Minibinder design against a Francisella LysR family transcriptional regulator

Target sequence: MSQTFEKVVDKNVIEGTRYFISLVDLGSYTAVKNYYSVEISTVRNKLELLESYLGVKLTTPSRNKIDITDDGKKYYLSCNKARLYSQCLY

Starting binder: NKKKKKASAASASASELADAIFDAALIAAIKYVKKKGGKESKLDIFIKGLNRFIEVMKLLSSLN

Predicted structure:
């Protein structure tokens, strides 16, 4: 029973993290939308779920661009380190 | 194979495996957060879990 809840948390963290990394790399919600073929609202929702899980904000509202918080920079660098290591194993 | 040789097929498989390994790192960090719980921020604990996973993977690869 609790394992189904754990799968939901795992999925939300994985999807939210991938969307967040792509948001930083690509620089806009529209670019992420097009890359994954999803709606911008889906990207925002998954990011909000990730932020709720981590207990921090990773982005801040901005007029013209994506602003990344200090916590967001920390998370991005750590996740990207792990992602690049995973690629280097092959 | 449209220019898809062994390298192209191997590259596609390596990408899928790299994605799976990264997902495993994230799951390991989630489990570490659950195990450690406490006063430290969830973000910091999660990051520690990622780093621990990578260090374990490095140690395992160095044994060969």
């Amino acid at each position: 029973m609790s394992q189904t809840f754990e799968k939901v948390v795992d999925k939300n963290v994985i999807e939210g993290t991938r969307y967040f990394i792509s948001l930083v790399d690509l620089g806009s919600y529209t670019a992420v939308k097009n890359y994954y073929s999803v709606e911008i609202s889906t990207v925002r929702n998954k990011l909000e779920l990730l932020e709720s899980y981590l207990g921090v904000k990773l982005t801040t509202p901005s007029r013209n661009k994506i602003d990344i918080t200090d916590d967001g920079k920390k998370y991005y660098l750590s996740c990207n380190k792990a992602r690049l290591y995973s690629q280097c194993l092959y | 194979n449209k220019k898809k040789k062994k390298a192209s097929a191997a590259s596609a498989s390596a990408s899928e495996l790299a994605d799976a390994i990264f997902d495993a790192a994230l799951i390991a960090a989630i489990k570490y957060v659950k195990k450690k719980g406490g006063k430290e921020s969830k973000l910091d604990i999660f990051i520690k879990g990622l780093n621990r996973f990578i260090e374990v993977m490095k140690l395992l690869s160095s044994l060969n």

All structures and outcomes here were computed predictions, untested by experiment.

Round 1 changed the binder's K to R at position 34 and L to Q at 50. The lysine had formed a salt bridge with target E6, and the leucine had rested against target S78 and C79. The predicted interaction kept its strength, so the starting design remained the baseline. The arginine only grazed E6, while the glutamine hydrogen bonded to S78. Opposing effects may have cancelled.

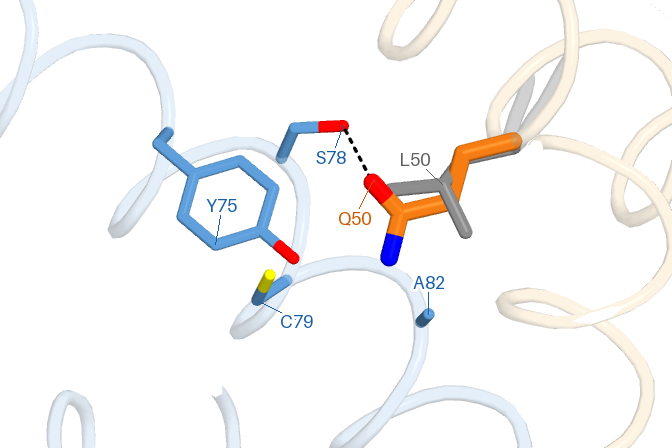
L to Q at binder position 50, old side chain gray and new orange, with target Y75, S78, C79 and A82 in blue. The close-ups each come from a single predicted structure, whose polar contacts are dashed; only those that persist from model to model count as bonds in the text.

Round 2 tried K to F at position 34 and L to Y at 50, replacing the same partners of target E6, S78 and C79. The modeled complex was greatly destabilized. The salt bridge disappeared, and the tyrosine reached target A82 and bonded to the C79 backbone. Lost charge pairing or crowding could have been responsible.

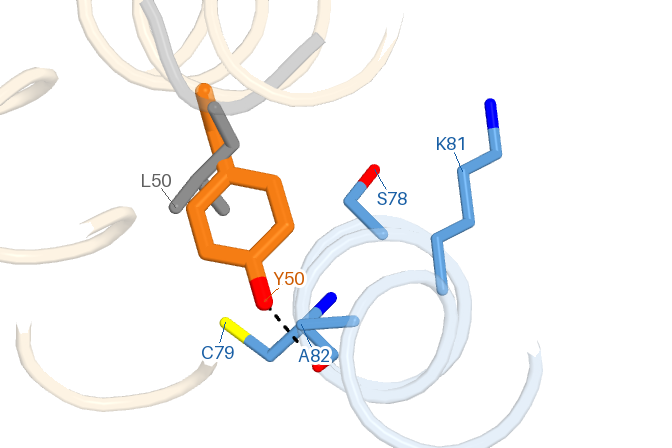
L to Y at position 50, with target S78, C79 and A82.

Round 3 made L to A at position 17, I to M at 30 and V to T at 56. The leucine had touched target Y90, the isoleucine target D10 and V13, and the valine nothing consistently. Predicted binding was on par with the baseline. The alanine retained Y90, the methionine added target Y53 and the threonine stayed uninvolved, suggesting tolerant positions.

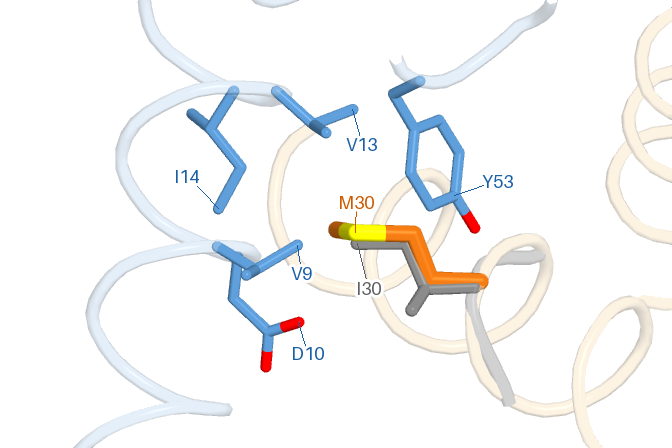
I to M at position 30, with target D10, V13 and Y53.

Round 4 combined L to I at position 17, beside target Y90, with F to T at 22, whose ring had lain among target R18, I21, C79, A82 and R83. This binder was predicted to bind less strongly. The isoleucine kept Y90, but the threonine only brushed A82 and R83, probably leaving the ring's space unfilled.

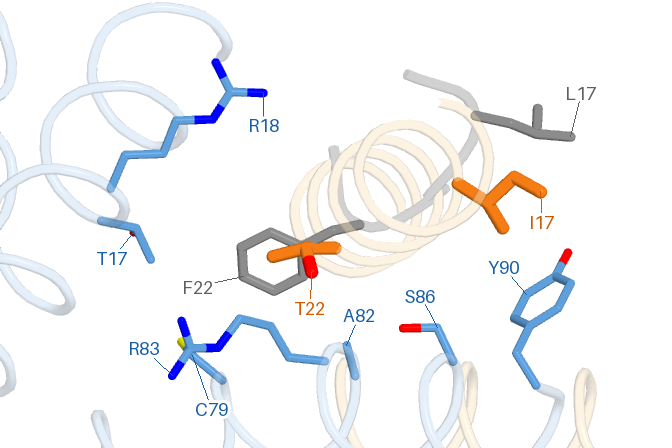
F to T at position 22 and L to I at 17, with target R18, A82, R83 and Y90.

Round 5 introduced K to R at position 3, off the interface, I to L at 27, against target I14, and K to R at 34, paired with target E6. The computed verdict was stabilizing, and this became the baseline. The leucine shifted to target D10, and binder R34 bridged both E6 and D10. Arginine's broad charged group may suit this acidic pair, although it had not bridged them in round 1 and no substitution was isolated.

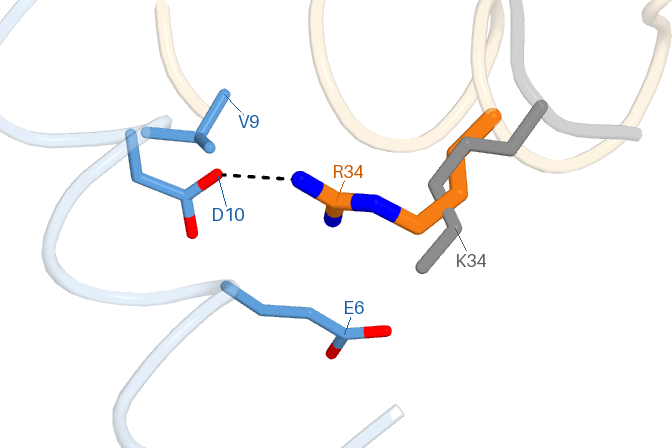
K to R at position 34, with target E6, V9 and D10.

Round 6 changed K to R at position 5, which had no steady partner, and M to Y at 57, which had met target Y85 and L89. The predicted interaction matched the baseline in strength. The tyrosine kept both neighbors, so its ring apparently added little.

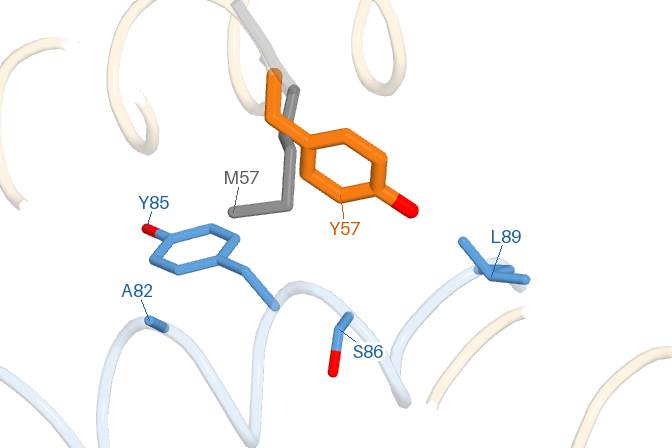
M to Y at position 57, with target Y85 and L89.

Round 7 tried L to Q at position 26, against target I14 and T17, and F to R at 46, against target Y53, L54 and Y75. When modeled, the complex was severely destabilized. The glutamine hydrogen bonded to T17 and the arginine to Y75, but the arginine lost Y53. The new bonds probably could not repay the cost of burying polar groups in largely hydrophobic surroundings.

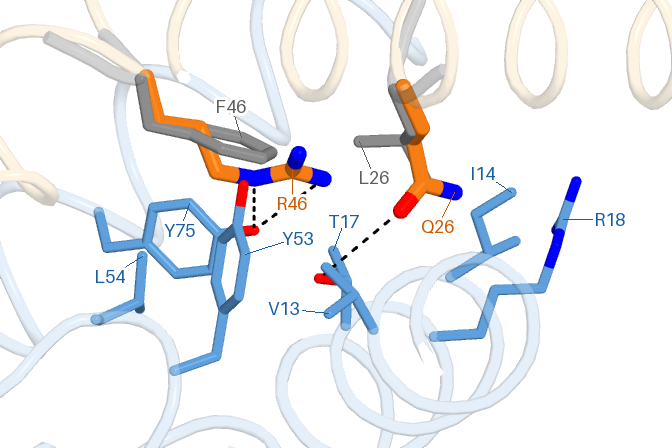
F to R at position 46 and L to Q at 26, with target I14, T17, Y53, L54 and Y75.

Round 8 made L to V at position 26, beside target I14 and T17, and I to F at 54, beside target K81, A82 and Y85. Expected binding was inferior to the baseline. The valine lost T17, and the phenylalanine traded K81 for target L89. Both were still hydrophobic, which suggested that shape also mattered.

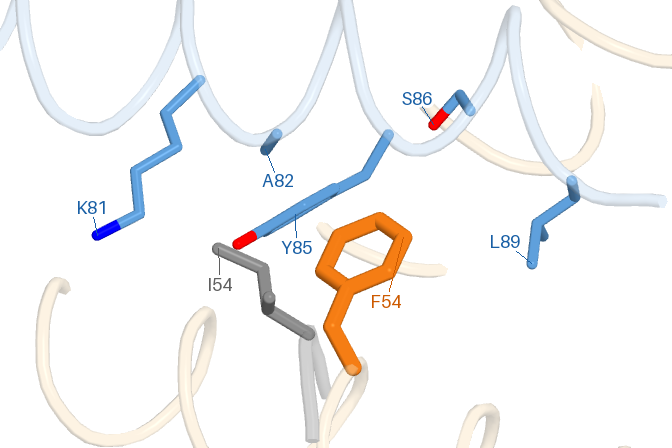
I to F at position 54, with target K81, A82, Y85 and L89.

Round 9 paired F to L at position 22 with L to N at 26. The ring had contacted target R18, I21, C79, A82 and R83, and the leucine target I14 and T17. The resulting binder had weaker predicted binding. Binder L22 touched only T17, C79 and R83, while the asparagine bonded to T17 but left I14. Reduced hydrophobic coverage was a likely cause.

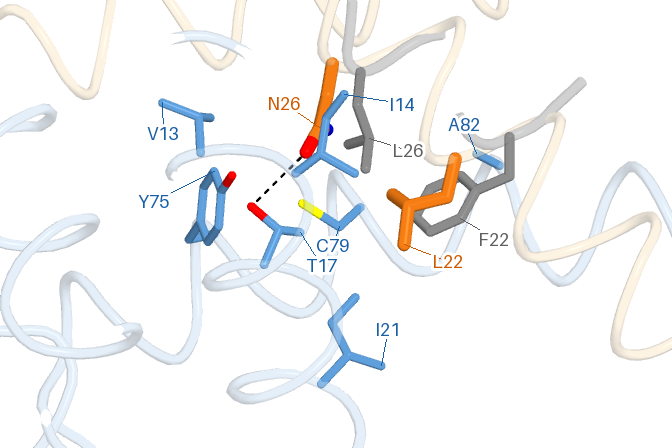
F to L at position 22 and L to N at 26, with target I14, T17, I21 and C79.

Round 10 changed A to S at position 14, next to target Y90, and D to A at 23, salt bridged to target R18. The computed verdict was neutral, and the baseline stood. The serine gained a backbone hydrogen bond with Y90, while the alanine gave up the bridge, which seemed either dispensable or compensated.

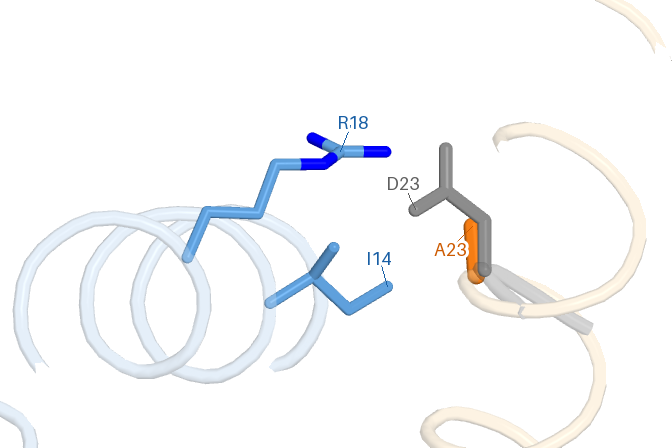
D to A at position 23, with target I14 and R18.

Round 11 introduced L to Y at position 43, I to L at 47 and L to N at 60. The first had touched target V56, D71 and Y75, the second target K74 and S78, and the third nothing steadily. The predicted interaction lost strength. The tyrosine bonded to the D71 and Y75 backbones, the new leucine exchanged S78 for Y75, and binder R34 lost its bridge to target E6. Added bulk may have shifted the binder.

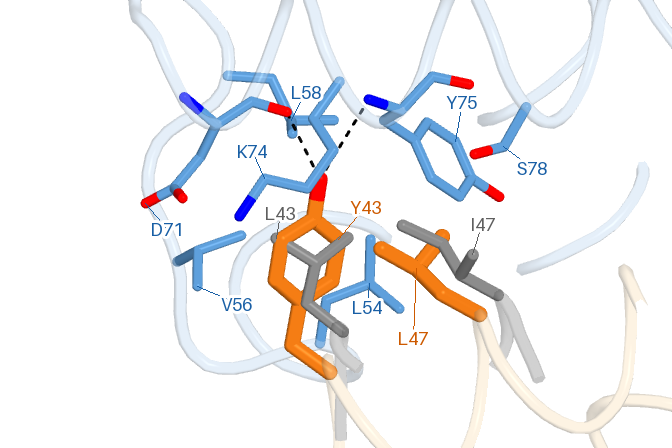
L to Y at position 43 and I to L at 47, with target V56, D71, K74 and Y75.

Round 12 made K to I at position 2, outside the interface, and I to L at 30, against target D10, V13 and I14. The modeled complex was stabilized, and the variant became the baseline. The leucine kept those contacts and added target Y53, while binder F46 moved from Y53 to V13. Leucine's branching may have fitted better, though position 2 could also have contributed.

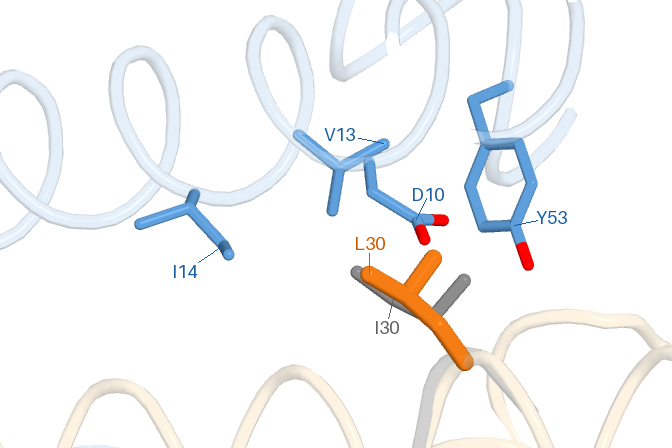
I to L at position 30, with target D10, V13, I14 and Y53.

Round 13 tried N to E at position 1, without a steady partner, V to F at 33, grazing target Y53, and K to M at 58, against target Y85. Predicted binding was far inferior to the baseline. The methionine kept Y85 and added a backbone hydrogen bond, and the other two gained nothing. These contacts did not explain the drop, although elsewhere binder R34 lost its bridge to target E6.

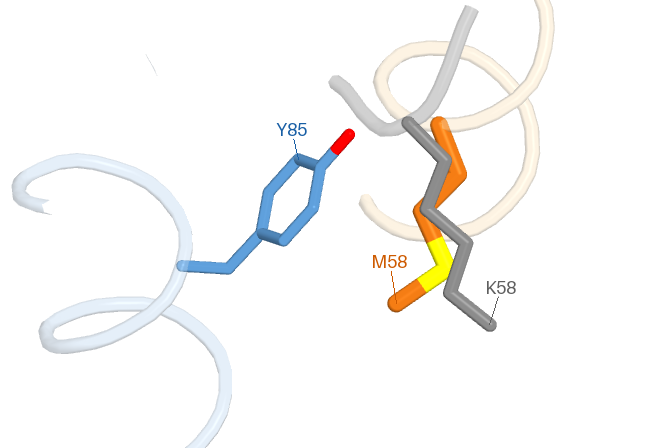
K to M at position 58, with target Y85.

Round 14 combined N to S at position 1, clear of the target, K to P at 42, on target Y53 and L54, and L to Q at 50, on target S78 and C79. The binder was predicted to bind much less strongly. The proline lost Y53, the glutamine bonded to S78, and binder F22 lost target C79 and A82. Disturbed packing around that ring may have contributed.

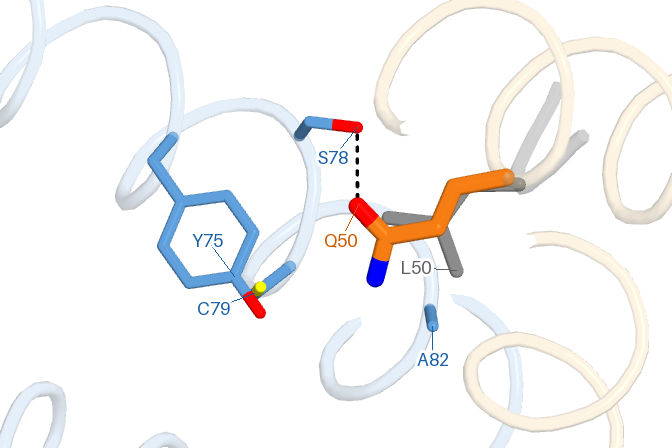
L to Q at position 50, with target Y75, S78, C79 and A82.

Round 15 paired L to Q at position 50, beside target S78 and C79, with N to S at 51, which had lacked a steady contact. The computed verdict was destabilizing. The glutamine again bonded to S78, the serine skimmed target K81, and binder F22 lost target A82. The hydrogen bond seemed a poor exchange for leucine's nonpolar surface.

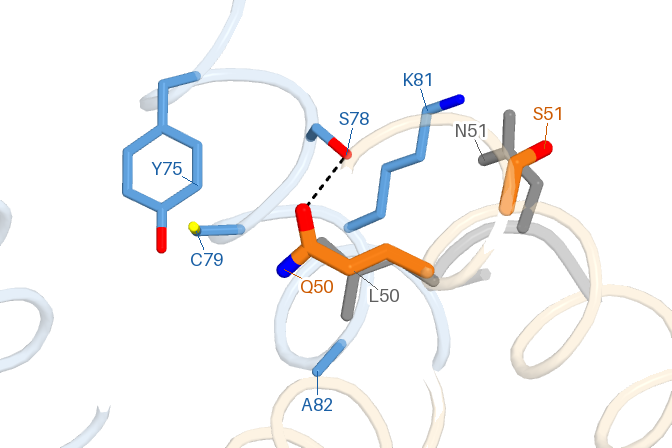
L to Q at position 50 and N to S at 51, with target S78, C79 and K81.

Round 16 made D to E at position 23, paired with target R18, and L to Q at 50, on target S78 and C79. The predicted interaction weakened against the baseline. The glutamate kept the bridge and reached target I14, while the glutamine bonded to S78 but left C79, making it the likelier liability.

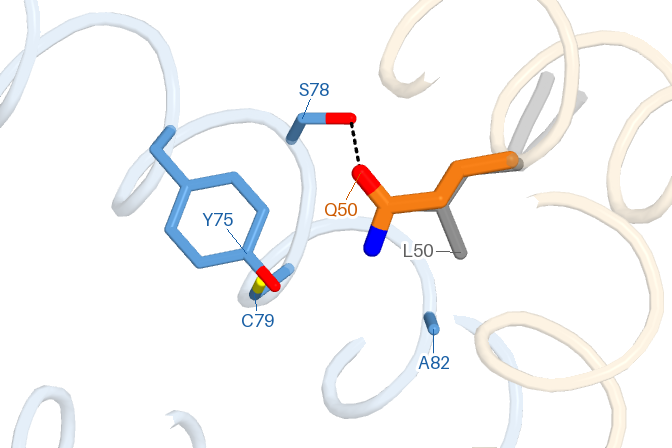
L to Q at position 50, beside target S78, C79 and A82.

Round 17 changed K to P at position 42, on target Y53 and L54, and L to Q at 50, on target S78 and C79. The modeled complex was strongly destabilized. The proline held only L54, and the glutamine bonded to S78. The drop exceeded those in rounds 15 and 16, suggesting a separate cost for proline.

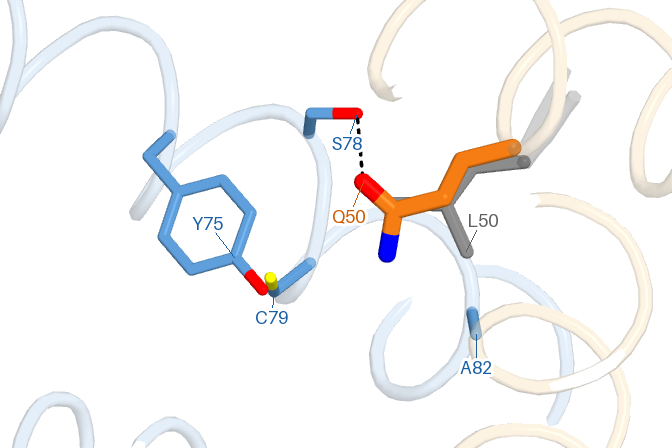
L to Q at position 50, near target Y75, S78 and C79.

Round 18 tried S to E at position 8, off the interface, D to E at 23, bridged to target R18, and K to P at 42, on target Y53 and L54. Expected binding was inferior to the baseline. Binder E23 kept the bridge, but the proline again lost Y53. That loss or proline's rigid backbone may have mattered, though it was never tested alone.

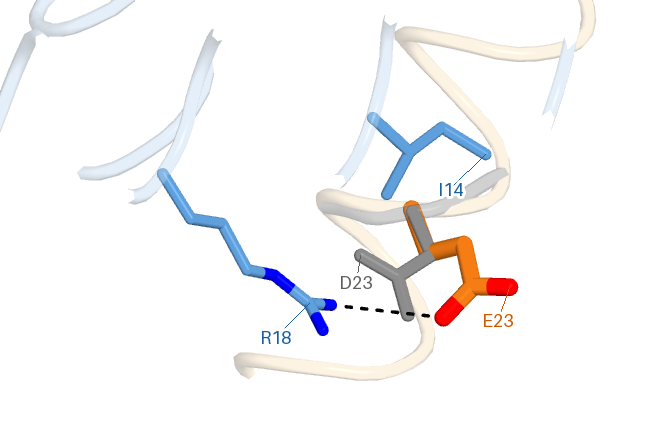
D to E at position 23, with target I14 and R18.

The best design came from round 12 and carried the substitutions of rounds 5 and 12: NIRKKKASAASASASELADAIFDAALLAALKYVRKKGGKESKLDIFIKGLNRFIEVMKLLSSLN

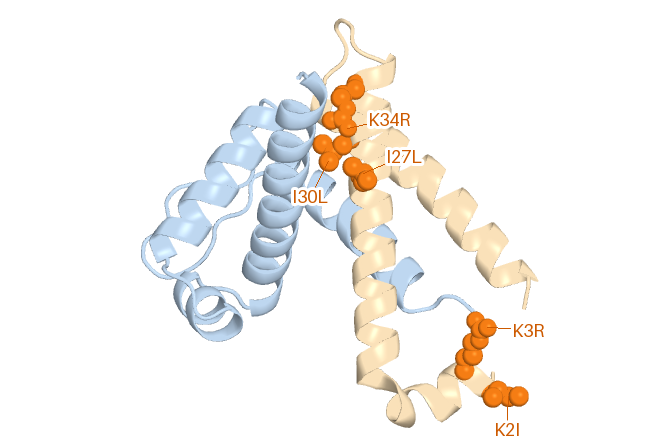
The final complex, target pale blue and binder pale orange, with side chains changed from the start as orange spheres.

Overall, the predictions favored a hydrophobic face spread over both binder helices. On the first, they favored a large aromatic at position 22 near target I21, C79 and A82, and leucines at 26, 27 and 30 along target D10 to T17. On the second, they favored keeping binder L43, F46, I47, L50 and I54 against target L54 and the stretch from D71 to Y85. At the edges, the preferred design had binder R34 facing target E6 and D10, aspartates at 19, 23 and 44 facing target R18 or K74, and lysines at 42 and 58. Positions 17, 23 and 57 showed some tolerance. With the caveat that substitutions always came in combination, the predictions argued against smaller residues at 22 or 26, polar ones at 26, 46 or 50 even when they made hydrogen bonds, aromatic bulk at 43, 50 or 54, and proline at 42.